# Mutating a minibinder against a Leeuwenhoekiella lipocalin-like protein

The target is a lipocalin-like domain-containing protein from Leeuwenhoekiella, or possibly one domain of it. Its binding site spans strands and loops that mix charged, polar and hydrophobic side chains.

Target sequence: MTKSGILLLLLLSLISCGKNDPEAQLKNLNGYWEIENVETPFGKDRAYKFNERIDYIEIQDSTGFRTKVLPRIDGTFVNSDTQEQVTARIIDDSLRLQYRTPFDSWTETVLEANDEKLSVKNDRGMIYSYKKFEKINITD

Starting binder, 84 residues: GDRIKIFVSFYDESLDEDIDVEIENIPKEARSRPQPVFVEYDGETYLVVLDLYDNENGELEIKAWVVREDGIEELDVTVDYEDL

Co-folded model of the target and the binder:
């Protein structure tokens, strides 16, 4: 490996370590997410204010589900019977989520997933942005 | 049954006319994400986004908006049930 090859590898590492760490993103998917914003492919967006519906994502070993939950006034959640099946794949250094329902199937690419934010892009160019919603637990 | 048709109407300033568009084969289910639909009218393609949600009575409601050059406009929606 020449000195130029070592420099190139270092530059590639810096680029790779920026925003795209799909294995870390996958570990951050699980939990409760409240939608904040929908951006269209034409650069216009619609902000969501208070939303009664929260997404719950649970993925284990690259498969799982996403479902809607309804927060109750007492801080608990009512789980929906409806689930969107999810399969996670890492393709080309990107985390992709394959969804299925009885009526439909689609794919999303994860743009950001950390302990505060989740954003995904679908095949139509829509970008959905979420903030982490903390389930309220009663503690002593 | 498990599909519905809707009718959306909006004014298009670039065409200087009201546009009435049918959107078919919409799954009769609430979805966690607003759903993009590309519709064609008079050789042009429009992006319509549907919010499909259950209201407080558990009934499916549909709101729609169209993406324009100058912004986003909420549309009038009429649900048109077909025999299936």
């Amino acid at each position: 490996m020449t000195k130029s090859g070592i420099l190139l590898l270092l530059l590639l590492s810096l680029i790779s370590c920026g925003k795209n760490d799909p294995e870390a993103q996958l570990k951050n998917l699980n939990g409760y997410w409240e939608i904040e914003n929908v951006e269209t492919p034409f650069g216009k967006d619609r902000a969501y204010k208070f939303n009664e519906r929260i997404d719950y994502i649970e993925i284990q070993d690259s498969t799982g589900f996403r479902t809607k939950v309804l927060p109750r006034i007492d801080g608990t959640f009512v789980n929906s019977d409806t689930q969107e099946q999810v399969t996670a794949r890492i393709i080309d250094d990107s985390l992709r989520l394959q969804y299925r329902t009885p009526f439909d199937s689609w794919t999303e690419t994860v743009l950001e997933a950390n302990d505060e934010k989740l954003s995904v892009k679908n095949d139509r160019g829509m970008i959905y942005s979420y903030k982490k919603f903390e389930k309220i637990n009663i503690t002593d | 049954g498990d599909r519905i048709k809707i009718f959306v109407s909006f004014y298009d300033e670039s065409l200087d006319e009201d546009i009435d568009v049918e959107i078919e084969n919409i799954p009769k289910e609430a979805r966690s994400r607003p759903q993009p639909v590309f519709v064609e009218y008079d050789g042009e393609t429009y992006l319509v986004v549907l919010d499909l949600y259950d209201n407080e009575n558990g009934e499916l409601e549909i709101k729609a908006w169209v993406v324009r050059e100058d912004g986003i406009e909420e549309l009038d929606v009429t649900v048109d049930y077909e025999d299936l």

All structures and binding outcomes here are computed predictions, not assay measurements. Each variant mutates the best binder so far, called the reference.

## Arginine 31 to methionine, aspartate 54 to lysine

What consequence does this pair have for binding?

Result: Predicted binding is about the same, so the reference stays. Binder loop position 31 loses salt bridges to target Glu84 and Asp104 and contact with Trp106. Lys54, on a binder strand, gains a bridge to target Asp81, which may compensate.

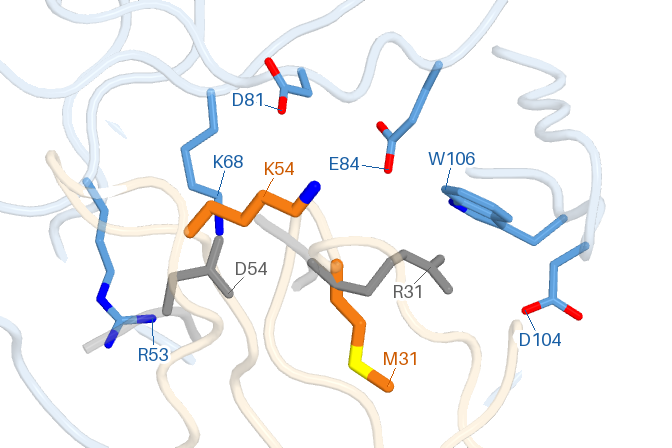
Arginine 31 to methionine and aspartate 54 to lysine (old gray, new orange), with target Asp81, Glu84 and Asp104 (blue). These views use one predicted model apiece and draw its polar contacts as dashes; the text goes by what most predictions agree on, which may be fewer bonds.

## Proline 36 to glutamate, aspartate 51 to glutamine

Is this variant an upgrade or a downgrade?

Result: A predicted downgrade. Of these two strand residues, Pro36 rests against target Arg124 and Met126, while Asp51 has no stable partner. The variant cannot be placed reliably, leaving the cause open.

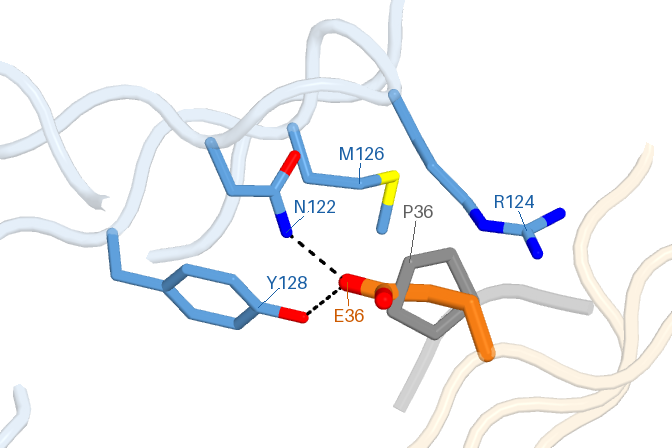
Proline 36 to glutamate, with target Arg124 and Met126.

## Glutamate 29 to phenylalanine, aspartate 51 to lysine

Do these mutations damage the interface?

Result: Yes, binding is expected to suffer. The binder loop's Glu29 lies against target Phe103. An aromatic replacement might seem suitable, but no dependable binding arrangement emerges, and neither mutation can be blamed alone.

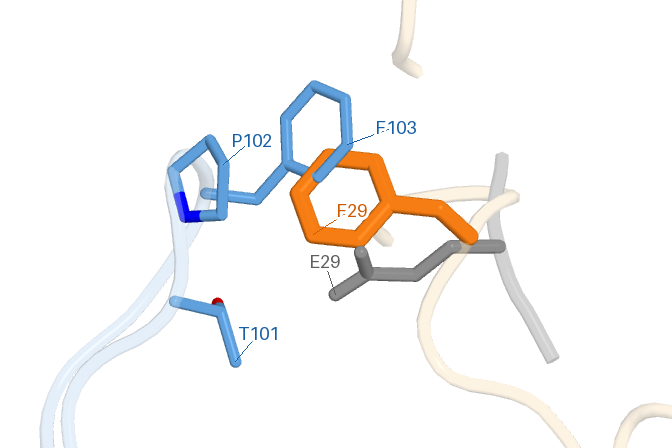
Glutamate 29 to phenylalanine, overlaid on the earlier pose, with target Thr101 and Phe103.

## Serine 32 to aspartate

Does this variant bind more tightly than the reference?

Result: No, predicted binding is weaker. In the binder loop, Ser32 grazes target Asp55, Arg66, Lys68 and Glu84. The variant's placement is uncertain, but this charged cluster may prefer a small, neutral neighbor.

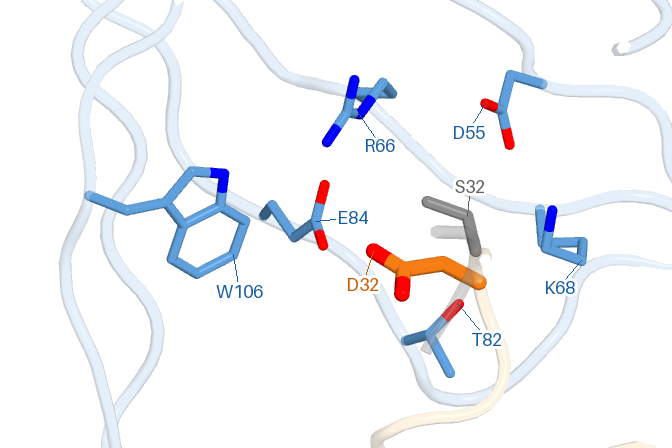
Serine 32 to aspartate, with target Asp55, Arg66, Lys68 and Glu84.

## Proline 36 to leucine

What does this mutation do to binding?

Result: Modelled binding weakens. Proline contacts target Arg124 and Met126, whereas leucine yields no trustworthy pose. Since the glutamate variant also fares worse, room here may be limited.

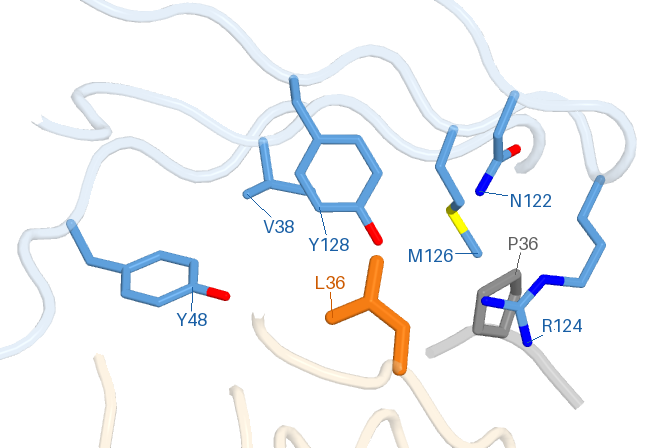
Proline 36 to leucine, with target Arg124, Met126 and Tyr128.

## Glutamate 29 to glutamine, aspartate 54 to asparagine

For binding, is this pair a step up or down?

Result: Neither; the prediction is a sideways move, and the reference stays. Gln29 keeps contact with target Phe103 and adds a hydrogen bond to Thr101. Position 54, previously unpartnered, bonds to the backbone of target Ser80. These extra contacts bring no clear benefit.

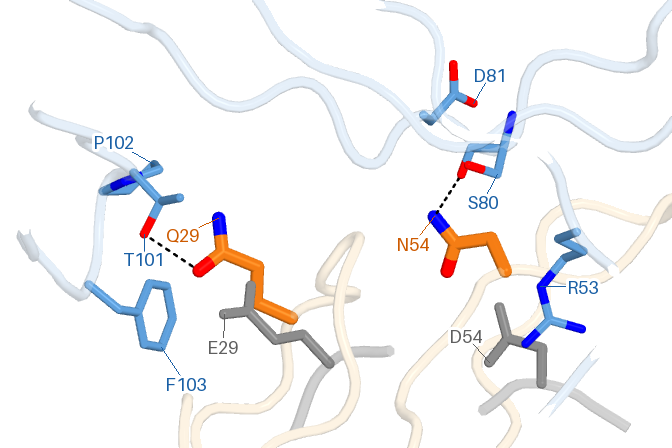
Glutamate 29 to glutamine and aspartate 54 to asparagine, with target Ser80, Thr101 and Phe103.

## Isoleucine 26 to alanine, arginine 33 to glutamine

Does this pair harm the interface?

Result: No, predicted binding improves greatly, and this becomes the reference. The binder loop's Arg33 forms salt bridges with target Asp55 and Glu108 but sits near the positive Arg66. Neutral Gln33 hydrogen-bonds to target Arg66, Glu108 and Tyr130, plausibly relieving repulsion. Position 26 makes no lasting contact either way, but the binder shifts, so alanine may contribute.

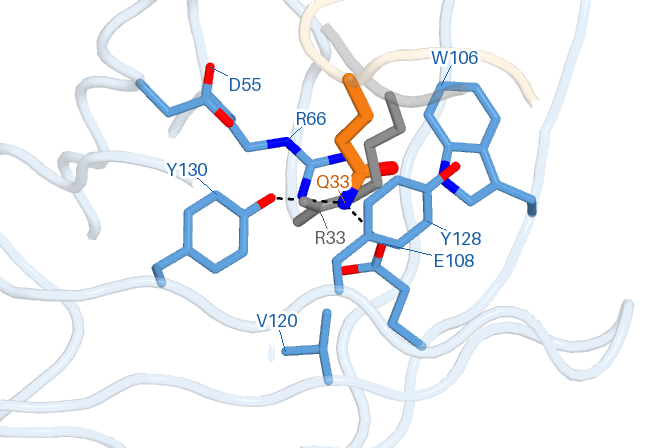
Arginine 33 to glutamine, with target Asp55, Arg66, Glu108 and Tyr130.

## Arginine 31 to histidine, glycine 71 to leucine

Does this variant hold the target more tightly than the reference?

Result: No, computed binding is essentially unchanged, and the reference stays. His31 gives up arginine's contacts with target Lys68, Asp104 and Trp106. The binder shifts, and its loop residue Leu71 gains a backbone hydrogen bond with target Lys44, perhaps offsetting the loss.

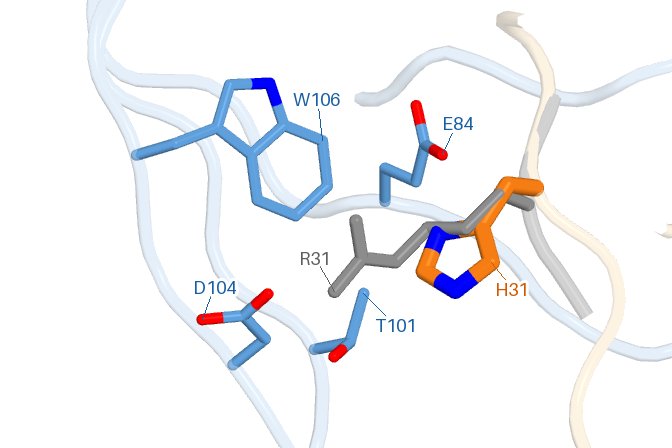
Arginine 31 to histidine, with target Glu84, Asp104 and Trp106.

## Valine 49 to tyrosine, aspartate 51 to tyrosine

How do these mutations affect binding?

Result: Predicted binding becomes much weaker. In the current reference, strand residue Val49 contacts target Phe50, and binder Asp51 forms salt bridges with target Arg53 and Lys68. The tyrosines remove that charge and may crowd the interface, though no reliable pose confirms this.

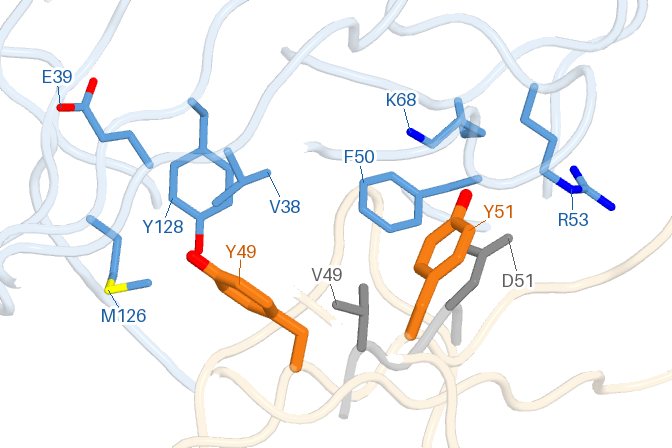
Valine 49 and aspartate 51 to tyrosine, with target Phe50, Arg53 and Lys68.

## Glutamate 29 to tyrosine, arginine 31 to isoleucine

Is this pair an upgrade or a downgrade?

Result: A computed downgrade. Tyr29 trades a hydrogen bond with target Thr101 for one with Asp104, while Ile31 loses the salt bridge to target Asp104 and packing against Trp106. The binder shifts and its Gln33 loses the bond to target Arg66, possibly adding to the cost.

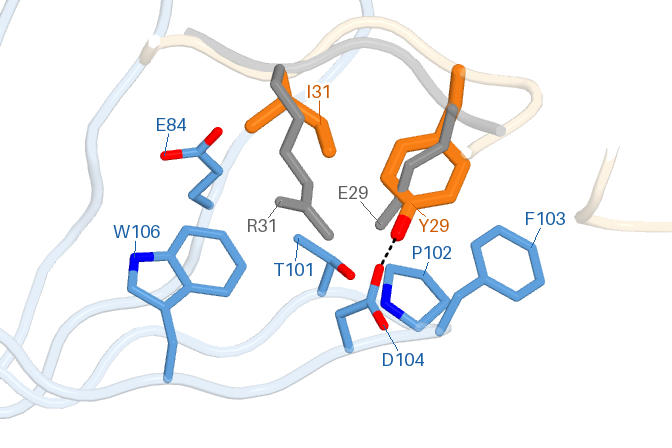
Glutamate 29 to tyrosine and arginine 31 to isoleucine, with target Phe103, Asp104 and Trp106.

## Serine 32 to arginine, aspartate 51 to leucine

Is the interface damaged by these mutations?

Result: Yes, predicted binding suffers badly. Ser32 nestles against target Arg66, where arginine could bring crowding and repulsion. Leucine cannot keep aspartate's bridges to target Arg53 and Lys68. Both explanations are tentative because the variant's placement is unresolved.

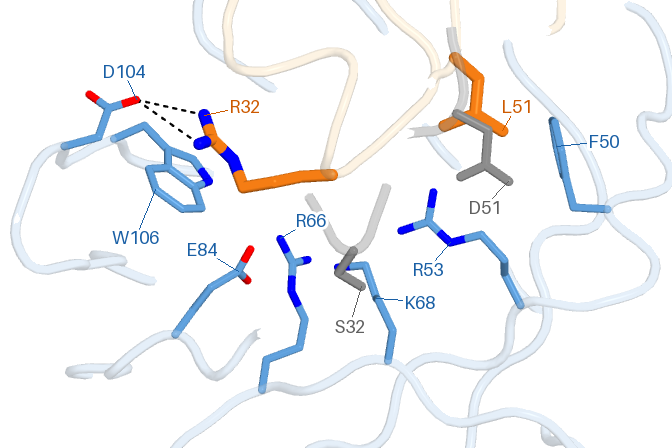
Serine 32 to arginine and aspartate 51 to leucine, with target Arg53, Arg66 and Lys68.

## Proline 36 to alanine

Is binding tighter than with the reference?

Result: Yes, predicted binding is tighter, and this becomes the reference. Alanine keeps proline's contact with target Met126 but not Thr40. Binder Pro27 and Phe38 gain contacts with target Phe103 and Arg124, respectively. A small residue without proline's backbone constraint may let the strand settle where leucine cannot.

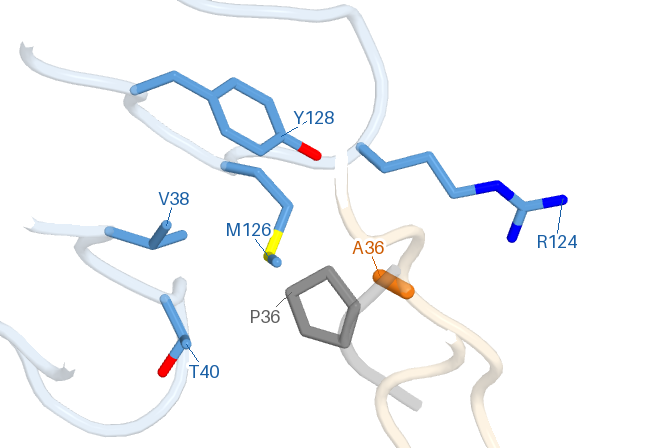
Proline 36 to alanine, with target Thr40, Arg124 and Met126.

## Arginine 68 to aspartate, glutamate 74 to leucine

What consequence do these mutations have for binding?

Result: Modelled binding strengthens, and both are carried forward. Strand position 68 goes from brushing target Arg46 and Tyr48 to brushing Phe42, while loop position 74 remains unpartnered. The binder shifts, bringing its Trp65 against target Thr40 and Arg46, with a hydrogen bond to Tyr48. The benefit therefore seems indirect.

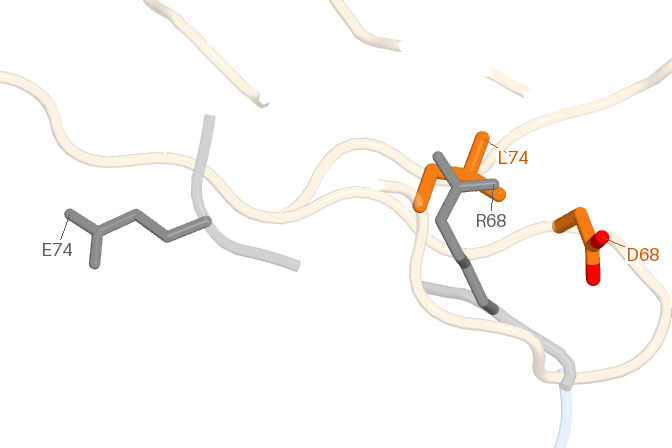
Arginine 68 to aspartate and glutamate 74 to leucine, with the old binder overlaid on the new pose and no target residue close enough to draw.

## Arginine 31 to phenylalanine, aspartate 54 to asparagine

Is this variant a step up or down?

Result: A large predicted step down. Phe31 makes a backbone hydrogen bond with target Lys68 but forfeits arginine's bridges to Glu84 and Asp104 and contact with Trp106. Asn54 removes a like charge near target Asp81. Its earlier tolerance points toward phenylalanine as the cause, without isolating it.

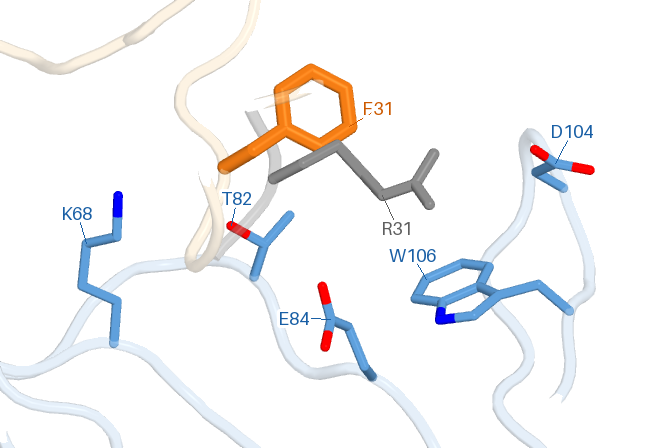
Arginine 31 to phenylalanine, with target Glu84, Asp104 and Trp106.

## Glutamine 33 to phenylalanine, valine 49 to isoleucine

Does this pair damage the interface?

Result: Yes, binding is predicted to suffer. Phenylalanine cannot make glutamine's hydrogen bonds to target Arg66, Glu108 and Tyr130. Ile49 only skims target Met126, which valine rests against. Either loss could matter.

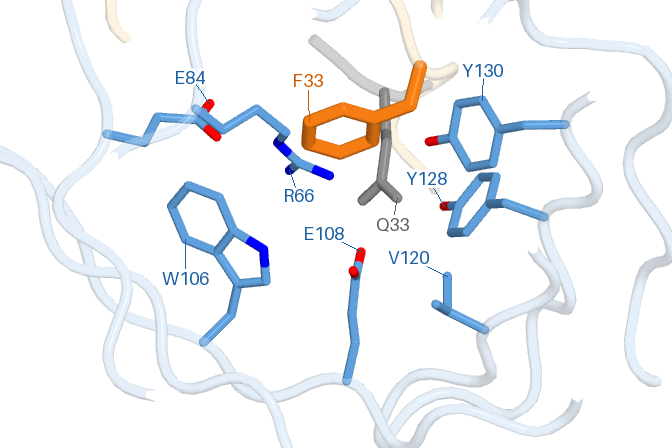
Glutamine 33 to phenylalanine, with target Arg66, Glu108 and Tyr130.

## Serine 32 to lysine, aspartate 70 to isoleucine

Does this variant bind more tightly than the reference?

Result: No, computed binding is far weaker. Lys32 reaches target Thr82 but loses serine's hydrogen bonds to Arg66, Lys68 and Glu84. Binder loop position 70 loses only a glancing contact with target Phe42, so lysine seems the likelier cause.

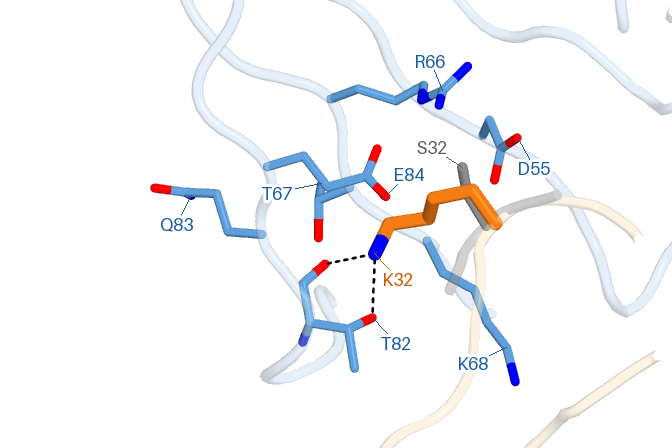
Serine 32 to lysine, with target Arg66, Lys68, Thr82 and Glu84.

## What this target wants from a binder

The best design carries isoleucine 26 to alanine, arginine 33 to glutamine, proline 36 to alanine, arginine 68 to aspartate and glutamate 74 to leucine. It is predicted to bind far better than the start, with a confidently modelled interface.

Final binder: GDRIKIFVSFYDESLDEDIDVEIENAPKEARSQPQAVFVEYDGETYLVVLDLYDNENGELEIKAWVVDEDGIELLDVTVDYEDL

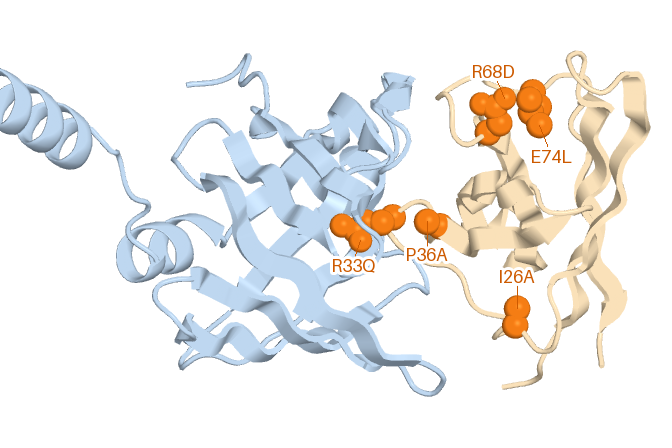
The final complex, with the target pale blue, the binder pale orange and mutated side chains as orange spheres.

The predictions favor a polar binder loop facing the target's charged cluster: small Ser32 and neutral Gln33 for hydrogen bonds, and Arg31 for salt bridges to target Glu84 and Asp104. In paired mutations, methionine and histidine are tolerated at 31, whereas isoleucine and phenylalanine accompany losses. On either side, binder Glu29 meets target Thr101 and Phe103, and binder Pro34 meets target Tyr48 and Tyr128.

Along the binder's strands, the predictions favor alanine at 36, the only gain traced to a single mutation. They also support keeping compact Val49 against target Met126 and acidic Asp51 beside target Arg53. Binder Phe38, Leu47, Trp65 and Val67 supply hydrophobic packing around target Thr40 to Arg46.

The predictions discourage charge at 32 and larger side chains at 36. Less certainly, because the mutations come paired, they also discourage aromatics at 29, 33 or 49, arginine at 33, and removing the acid at 51.